# Editing a nanobody against ferredoxin III

Our target is bacterial ferredoxin III: MRVFTTRGGKEWIPRYVFSIDKDNCIGCGRCYKVCGRDVLSLVEQDEDNDEDIKPYMDIANPDNCIGCEACSRVCPKKCFTHMEVQA

Our starting nanobody, numbered sequentially like the target, is: QVQLVESGGGLVQPGGSLRLSCAASGIDSDDYYMGWYRQAPGKQRELVARSSGDIPYRYADSVKGRFTISRDNDKSTVYLQMNSLKPEDTAVYYCNIRVLDDYYLTWEKSWGQGTQVTVSS

Backbone model:
Amino acid sequence: MRVFTTRGGKEWIPRYVFSIDKDNCIGCGRCYKVCGRDVLSLVEQDEDNDEDIKPYMDIANPDNCIGCEACSRVCPKKCFTHMEVQA
Amino acid sequence: QVQLVESGGGLVQPGGSLRLSCAASGIDSDDYYMGWYRQAPGKQRELVARSSGDIPYRYADSVKGRFTISRDNDKSTVYLQMNSLKPEDTAVYYCNIRVLDDYYLTWEKSWGQGTQVTVSS
Repeated sequence: MRVFTTRGGKEWIPRYVFSIDKDNCIGCGRCYKVCGRDVLSLVEQDEDNDEDIKPYMDIANPDNCIGCEACSRVCPKKCFTHMEVQA
Repeated sequence: QVQLVESGGGLVQPGGSLRLSCAASGIDSDDYYMGWYRQAPGKQRELVARSSGDIPYRYADSVKGRFTISRDNDKSTVYLQMNSLKPEDTAVYYCNIRVLDDYYLTWEKSWGQGTQVTVSS
């Protein structure tokens, strides 16, 4: 298991993104903006009318995740699940 | 309320270029989408380009590599740069903005009035 510390020596255990509740997601994009590590992508459902899209956030590149949970903290609908990974 | 005023349409020969502008006011939030749509006579309005905030993420296949959605540095104007225009691009072009109401977590859409683009020899 990887354990990190803050500058002051406090231990911090990464919790990596595991899943997103896409039905609850409103597509606001806050998590996409705060991540900055290309972990997430905005996806549109297949629809007949592009004007009525229901976008949601998807995990595109999970290997880029550092486990900081910033995406979960900004999500107004609490769509994220994070997990520790044993090394 | 977001207010949208489009301009920049006109008549151009095939292979030409146009830059559409959408003057946008009242966008106080970082939680928004911008889009350009078009409607040709007898057809349904279709997506041309869409961005999440200032980040383009979707272009219609028919315009990829030819059109670019962008916004100027002071955030007052949304652009659609249209290059290598074809007769099939002839349509009324509409600017669209969706802004998230942070209190209710609901989207509010606004449309411009449209600007005509005609590509003809």

Every structure and every effect on binding here comes from computational prediction, not measurement.

## R98Q + K109D

We begin in the binder's CDR3. R98 grazes target I53 and P55, while K109 forms a salt bridge with target D52 and a hydrogen bond to the backbone of target E51.

What R98Q + K109D produces is weaker predicted binding, so the starting design remains our reference, the best so far. The variant has no reliable pose to inspect. Placing an acid beside two target acids may be unfavorable, but we cannot separate the edits.

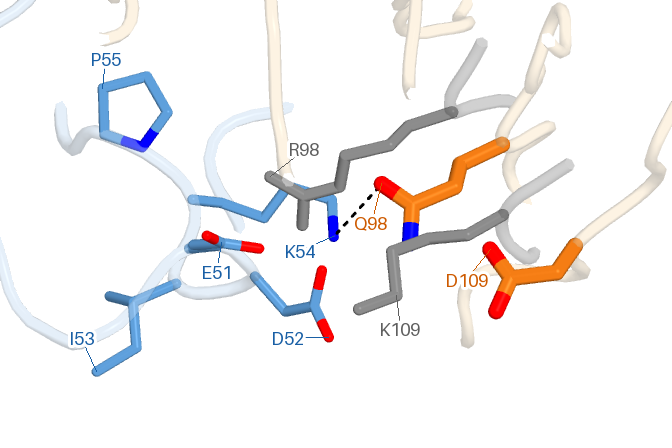
R98Q + K109D near target E51, D52, I53 and P55, with old side chains gray, new ones orange and target residues blue. Here and below, any dashes link polar atoms that lie close in one sampled model; the text goes by what most predictions agree on, which may be fewer bonds.

## R50Y + R58H

Now to CDR2, where both arginines form salt bridges with target E44. R50 also rests against target I53 and hydrogen-bonds to the backbone of target D50.

This pair renders the binder less potent at binding in the prediction, and we keep the reference. Y50 still touches target I53 and H58 touches target E44, but both bridges and the backbone bond disappear. Removing two positive charges beside this acidic stretch plausibly costs more than new bridges from binder D31 and D54 to target K33 repay.

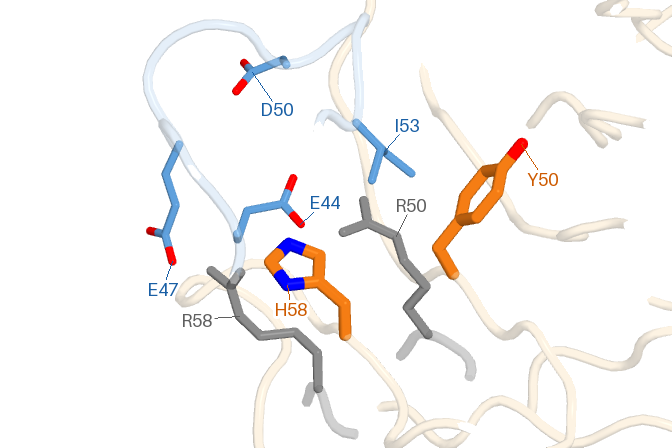
R50Y + R58H with target E44, E47, D50 and I53.

## D30K + I55M

Binder D30, in CDR1, makes a backbone hydrogen bond with target K33, and I55, in CDR2, leans on target Y32.

Per the model, D30K + I55M probably leaves recognition of the target intact, and the reference stands. K30 finds no lasting partner, while M55 reaches both Y32 and L42 of the target. Small gains and losses may be cancelling.

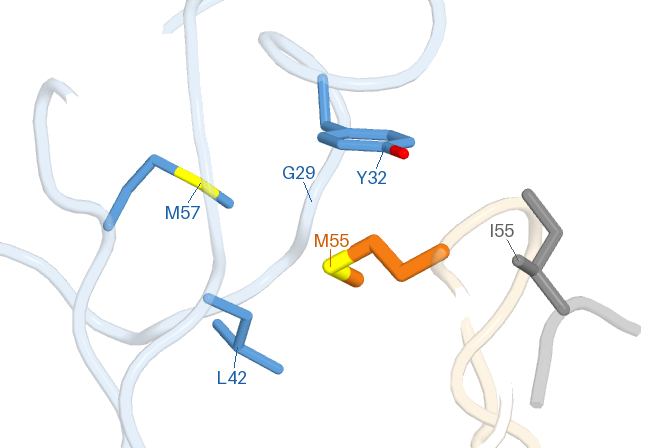
I55M with target G29, Y32, L42 and M57, the old binder overlaid on the new pose.

## R98W + W107L

Back in CDR3, R98 only brushes target I53 and P55. Binder W107 lies against target G27 and C28 and hydrogen-bonds to the backbone of target I26.

What these edits produce is much weaker predicted binding, so neither is kept. No dependable pose emerges. Leucine lacks tryptophan's broad ring and hydrogen-bond donor, which could matter, though so could the added bulk at 98.

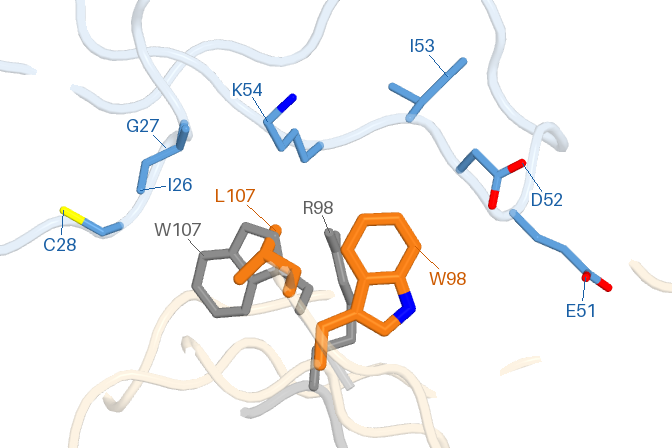
R98W + W107L with target I26 to C28 and E51 to K54.

## P56Y + R98D

Binder P56, in CDR2, has no stable contact, and R98 still has only its glancing ones with target I53 and P55.

P56Y + R98D renders the binder more potent at binding, as modelled, and becomes the reference. The pose shifts. Y56 settles against target L42, E44 and P55, and D98 forms a salt bridge with target K54, despite sitting near the acidic target D52. Binder R50 trades its bridge to target E44 for a bond to the backbone of target I53. Giving two nearly idle positions real partners probably explains the gain, though we cannot divide the credit.

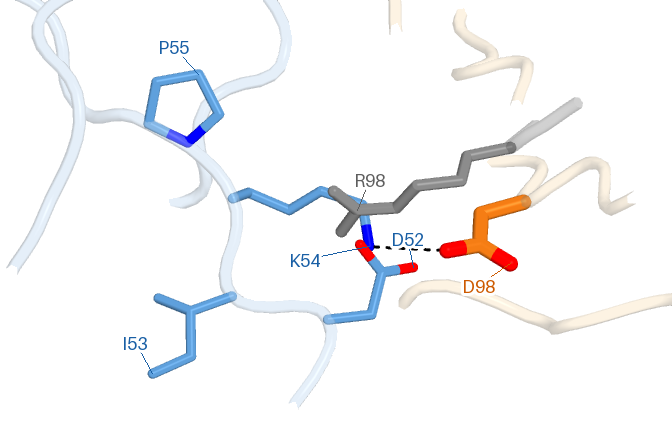
R98D with target D52, I53, K54 and P55.

## Y56L + W107Y

Our new Y56 spans target L42, E44 and P55. Binder W107 now contacts target C28 and K54 and retains its bond to the target's I26 backbone.

Per the model, Y56L + W107Y probably impairs recognition severely, and we discard it. The pose moves again. L56 touches target L42, V43 and E44 but misses P55, and Y107 meets target I26 without the hydrogen bond. The larger rings may be better at holding the binder in register.

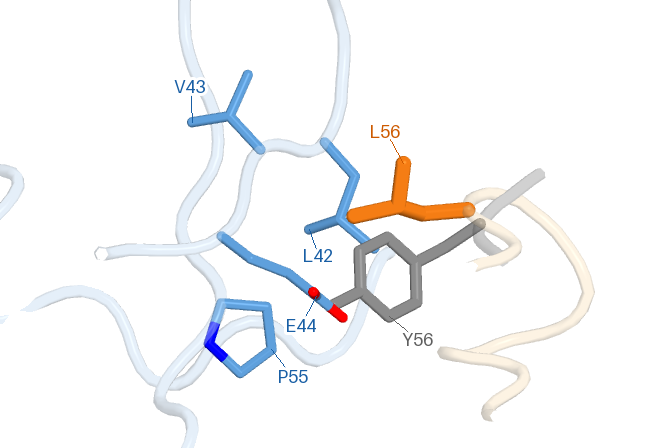
Y56L with target L42, V43, E44 and P55.

## N96F + D98Y

In CDR3, N96 skims target D52, and D98 pairs with target K54.

What N96F + D98Y produces is far weaker computed binding, so the reference is unchanged. F96 makes no persistent contact. Y98 touches target I53 and bonds to the backbone of target E51, but the salt bridge is gone. These new contacts seem a poor exchange for the charge pair, although F96 may also contribute to the loss.

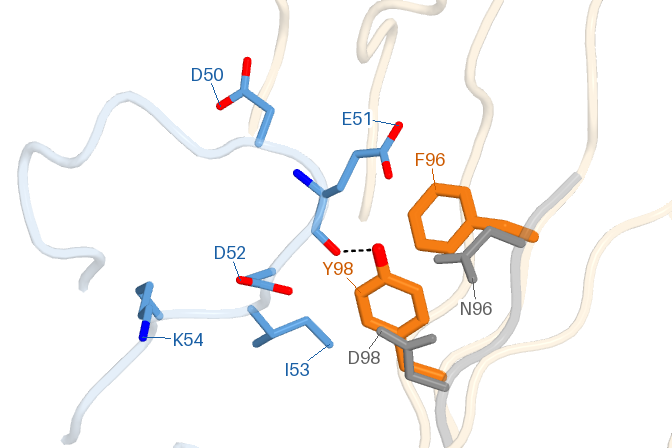
N96F + D98Y with target D50 to K54.

## D31E + M34S

In CDR1, D31 sits against target R30 in a salt bridge, while M34 has no regular contact with the target.

This pair renders the binder more potent in predicted binding, and we carry both edits forward. E31 keeps the bridge, and S34 stays out of contact. Binder K109 gains contact with target E51, while binder D30 loses its bond to target K33. The contacts do not really explain this improvement.

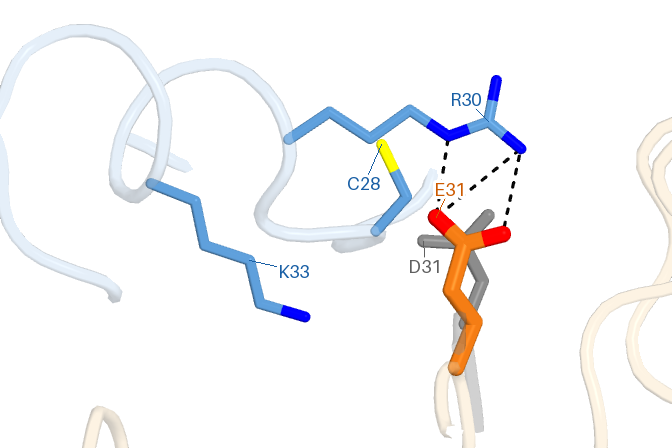
D31E with target C28, R30 and K33.

## Y56R + D102V

Binder Y56 covers target L42, E44 and P55, and D102, in CDR3, offers another salt bridge to target R30.

Per the model, Y56R + D102V probably impairs recognition greatly, and neither edit stays. R56 contacts only target E44, and V102 hardly reaches target R30. An arginine near a glutamate sounds attractive, but no bridge forms. Lost nonpolar contact and a lost charge pair are both likely costs.

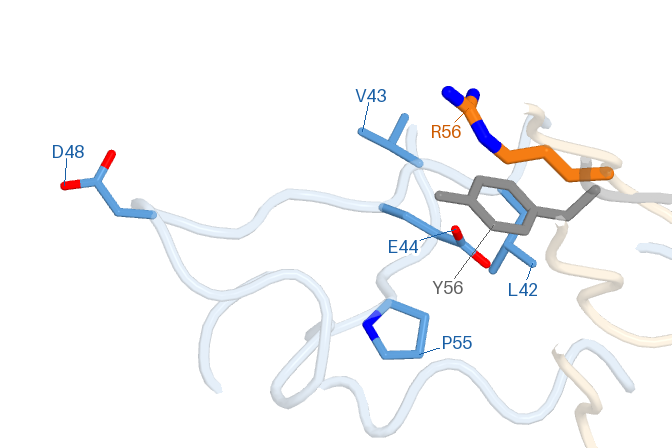
Y56R with target L42, V43, E44, D48 and P55.

## D98E + W107H

Both binder residues meet target K54, D98 through its salt bridge. W107 also touches target C28 and bonds to the backbone of target I26.

What D98E + W107H produces is much weaker modelled binding, so we stay with the reference. The model cannot place this variant with confidence. Although charge survives at 98 and a ring at 107, the acid is longer and the ring smaller, suggesting that size matters at one or both sites.

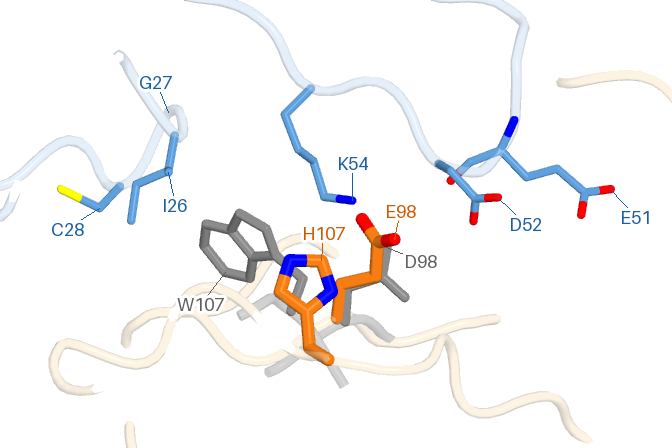
D98E + W107H overlaid on the earlier design's pose, with target I26, C28, D52 and K54.

## S52L + R58G

In CDR2, S52 has no consistent partner, whereas R58 now forms salt bridges with target E44 and D48.

S52L + R58G renders the binder more potent at binding, by prediction, and gives us a new reference. L52 lightly touches target G27, C28, G29 and L42, and G58 scarcely meets target E44. Meanwhile binder R50 regains its bridge to target E44 and contacts target P55. Perhaps removing one arginine frees the glutamate for the other, or perhaps leucine fills a gap. Either way, a visible salt bridge can be dispensable.

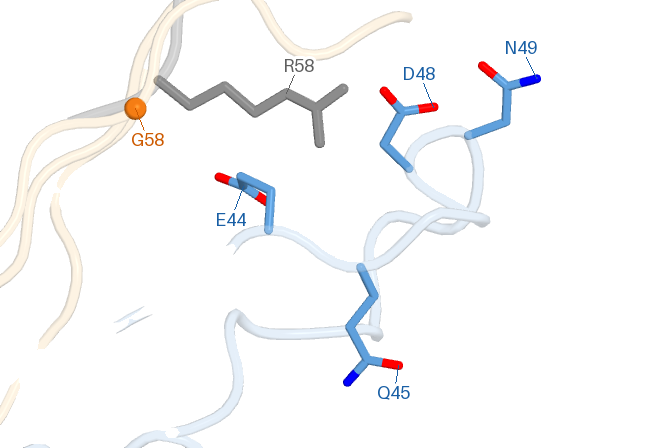
R58G with target E44, Q45, D48 and N49.

## E31K + I55M

Binder E31 pairs with target R30, and binder I55 now nestles against target G29, Y32 and K33.

Per the model, E31K + I55M probably impairs recognition, and we leave it behind. K31 puts a positive charge beside target R30, while M55 exchanges target K33 for L42. Repulsion is the likelier cause, since I55M appeared earlier in a neutral variant, although with another edit and another reference.

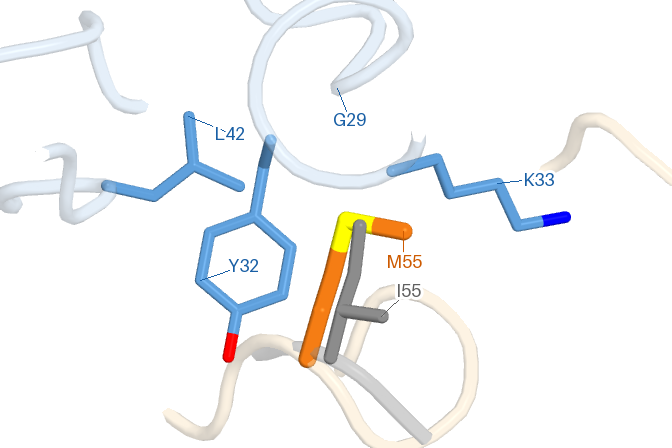
I55M with target G29, Y32, K33 and L42.

## R50I + L100S

Binder R50 bridges to target E44, bonds to the target's I53 backbone and touches its P55, though it lies near the positive target K54. Binder L100 just grazes target I26, C28 and R30.

What R50I + L100S produces is far weaker predicted binding, and the reference holds. We get no trustworthy pose. Isoleucine can make neither of arginine's polar interactions, so position 50 is the natural suspect, but L100S is not cleared.

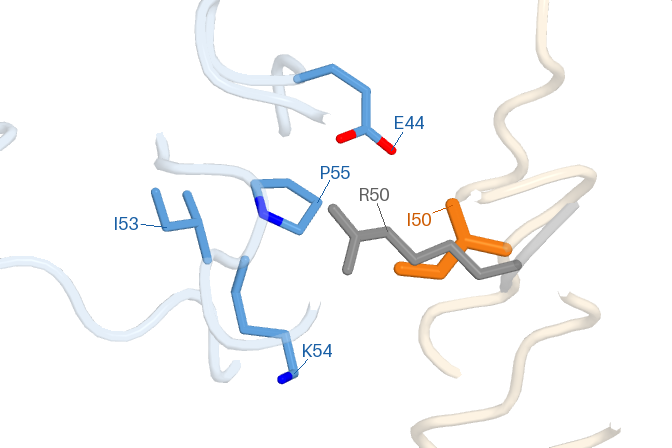
R50I overlaid on the earlier design's pose, with target E44, I53, K54 and P55.

## E31Y + L105D

Binder E31 has its bridge to target R30, and L105, in CDR3, lies against target I26 and P76.

These edits render the binder much less potent at binding in the model, so we drop them. Y31 moves onto target K33. D105 forms its own bridge to target R30 and keeps target P76, but loses target I26. A replacement bridge apparently cannot make up for removing the original and putting charge on a nonpolar patch.

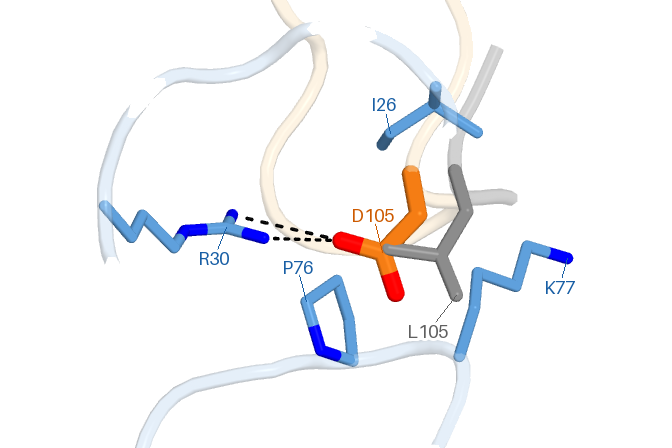
L105D with target I26, R30, P76 and K77.

## Y56L + W107Y on the current reference

This pair returns in a changed setting. Binder Y56 touches target L42, E44 and P55, and now also hydrogen-bonds to that glutamate. Binder W107 still holds target C28, K54 and the I26 backbone.

Per the model, the pair probably impairs recognition, by a smaller margin than before, and is not kept. L56 retains target L42 and P55 but loses E44. Y107 touches target I26 and K54 and bonds to the target backbone at I26, G27 and C28. Those added bonds seem not to repay what the original rings provide.

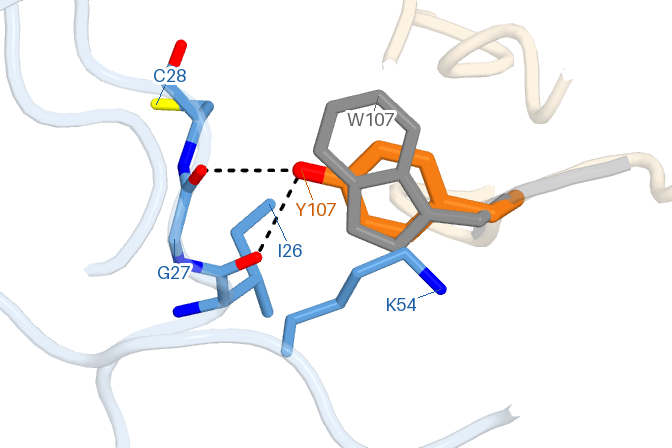
W107Y with target I26, G27, C28 and K54.

## L100A + D102K

In CDR3, L100 makes faint contact with target I26, C28 and R30, while D102 bridges to that arginine.

What L100A + D102K produces is much weaker computed binding, and we retain the reference. A100 only brushes target I26, K102 has no settled partner, and binder L105 slips off target I26. Reversing a charge that faces target R30 is a likely cause, though the smaller side chain at 100 may share the blame.

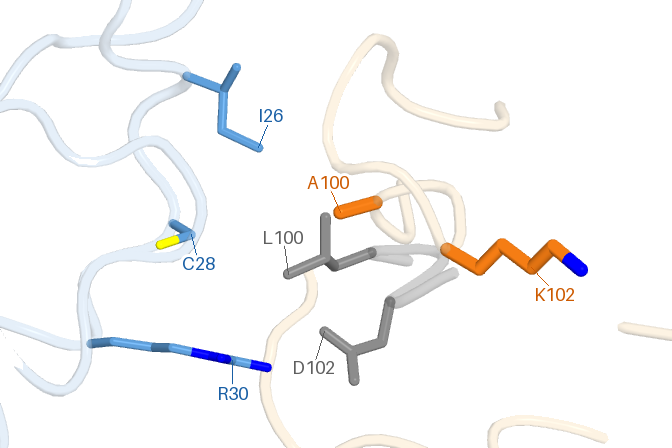
L100A + D102K with target I26, C28 and R30.

## D31E + M34S + S52L + P56Y + R58G + R98D

These edits together make our best design, which has a confidently modelled interface and is predicted to bind far better than the start.

Its sequence is: QVQLVESGGGLVQPGGSLRLSCAASGIDSDEYYSGWYRQAPGKQRELVARSLGDIYYGYADSVKGRFTISRDNDKSTVYLQMNSLKPEDTAVYYCNIDVLDDYYLTWEKSWGQGTQVTVSS

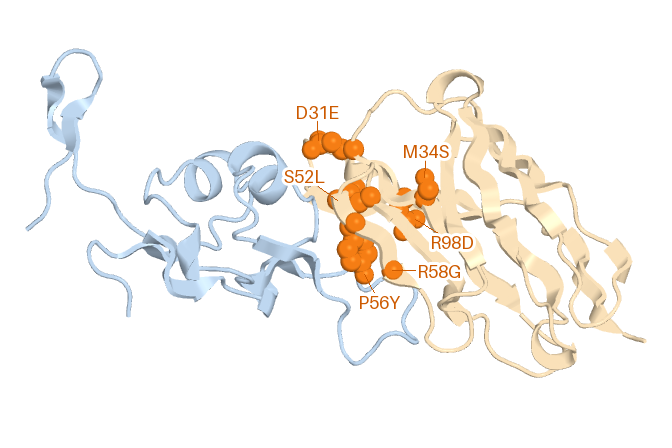
The whole final complex, with the target pale blue, the binder pale orange and side chains that differ from the start as orange spheres.

So what does this target want? Because the edits come in pairs, our reading of any single position is an inference.

The predictions favor charges matched locally: acids at binder 31 and 102 for target R30, aspartate at 98 for target K54, and arginine at 50 for target E44 and the I53 backbone. The binder's Y37, R45, K109 and W111 surround target E51, though of these only K109 is ever edited.

They also favor large aromatic side chains that can hydrogen-bond: tyrosine at 56 over target L42, E44 and P55, and tryptophan at 107 between target I26, C28 and K54. The unedited binder Y33 plays a similar part at target G27. Nonpolar side chains suit binder 105, against target I26 and P76, and binder 55, against target Y32, while leucine at 52 is favored together with glycine at 58.

Finally, the predictions argue against positive charges facing target R30, acids at binder 105 or 109, replacing binder R50 or D98, and shrinking the rings at 56 and 107.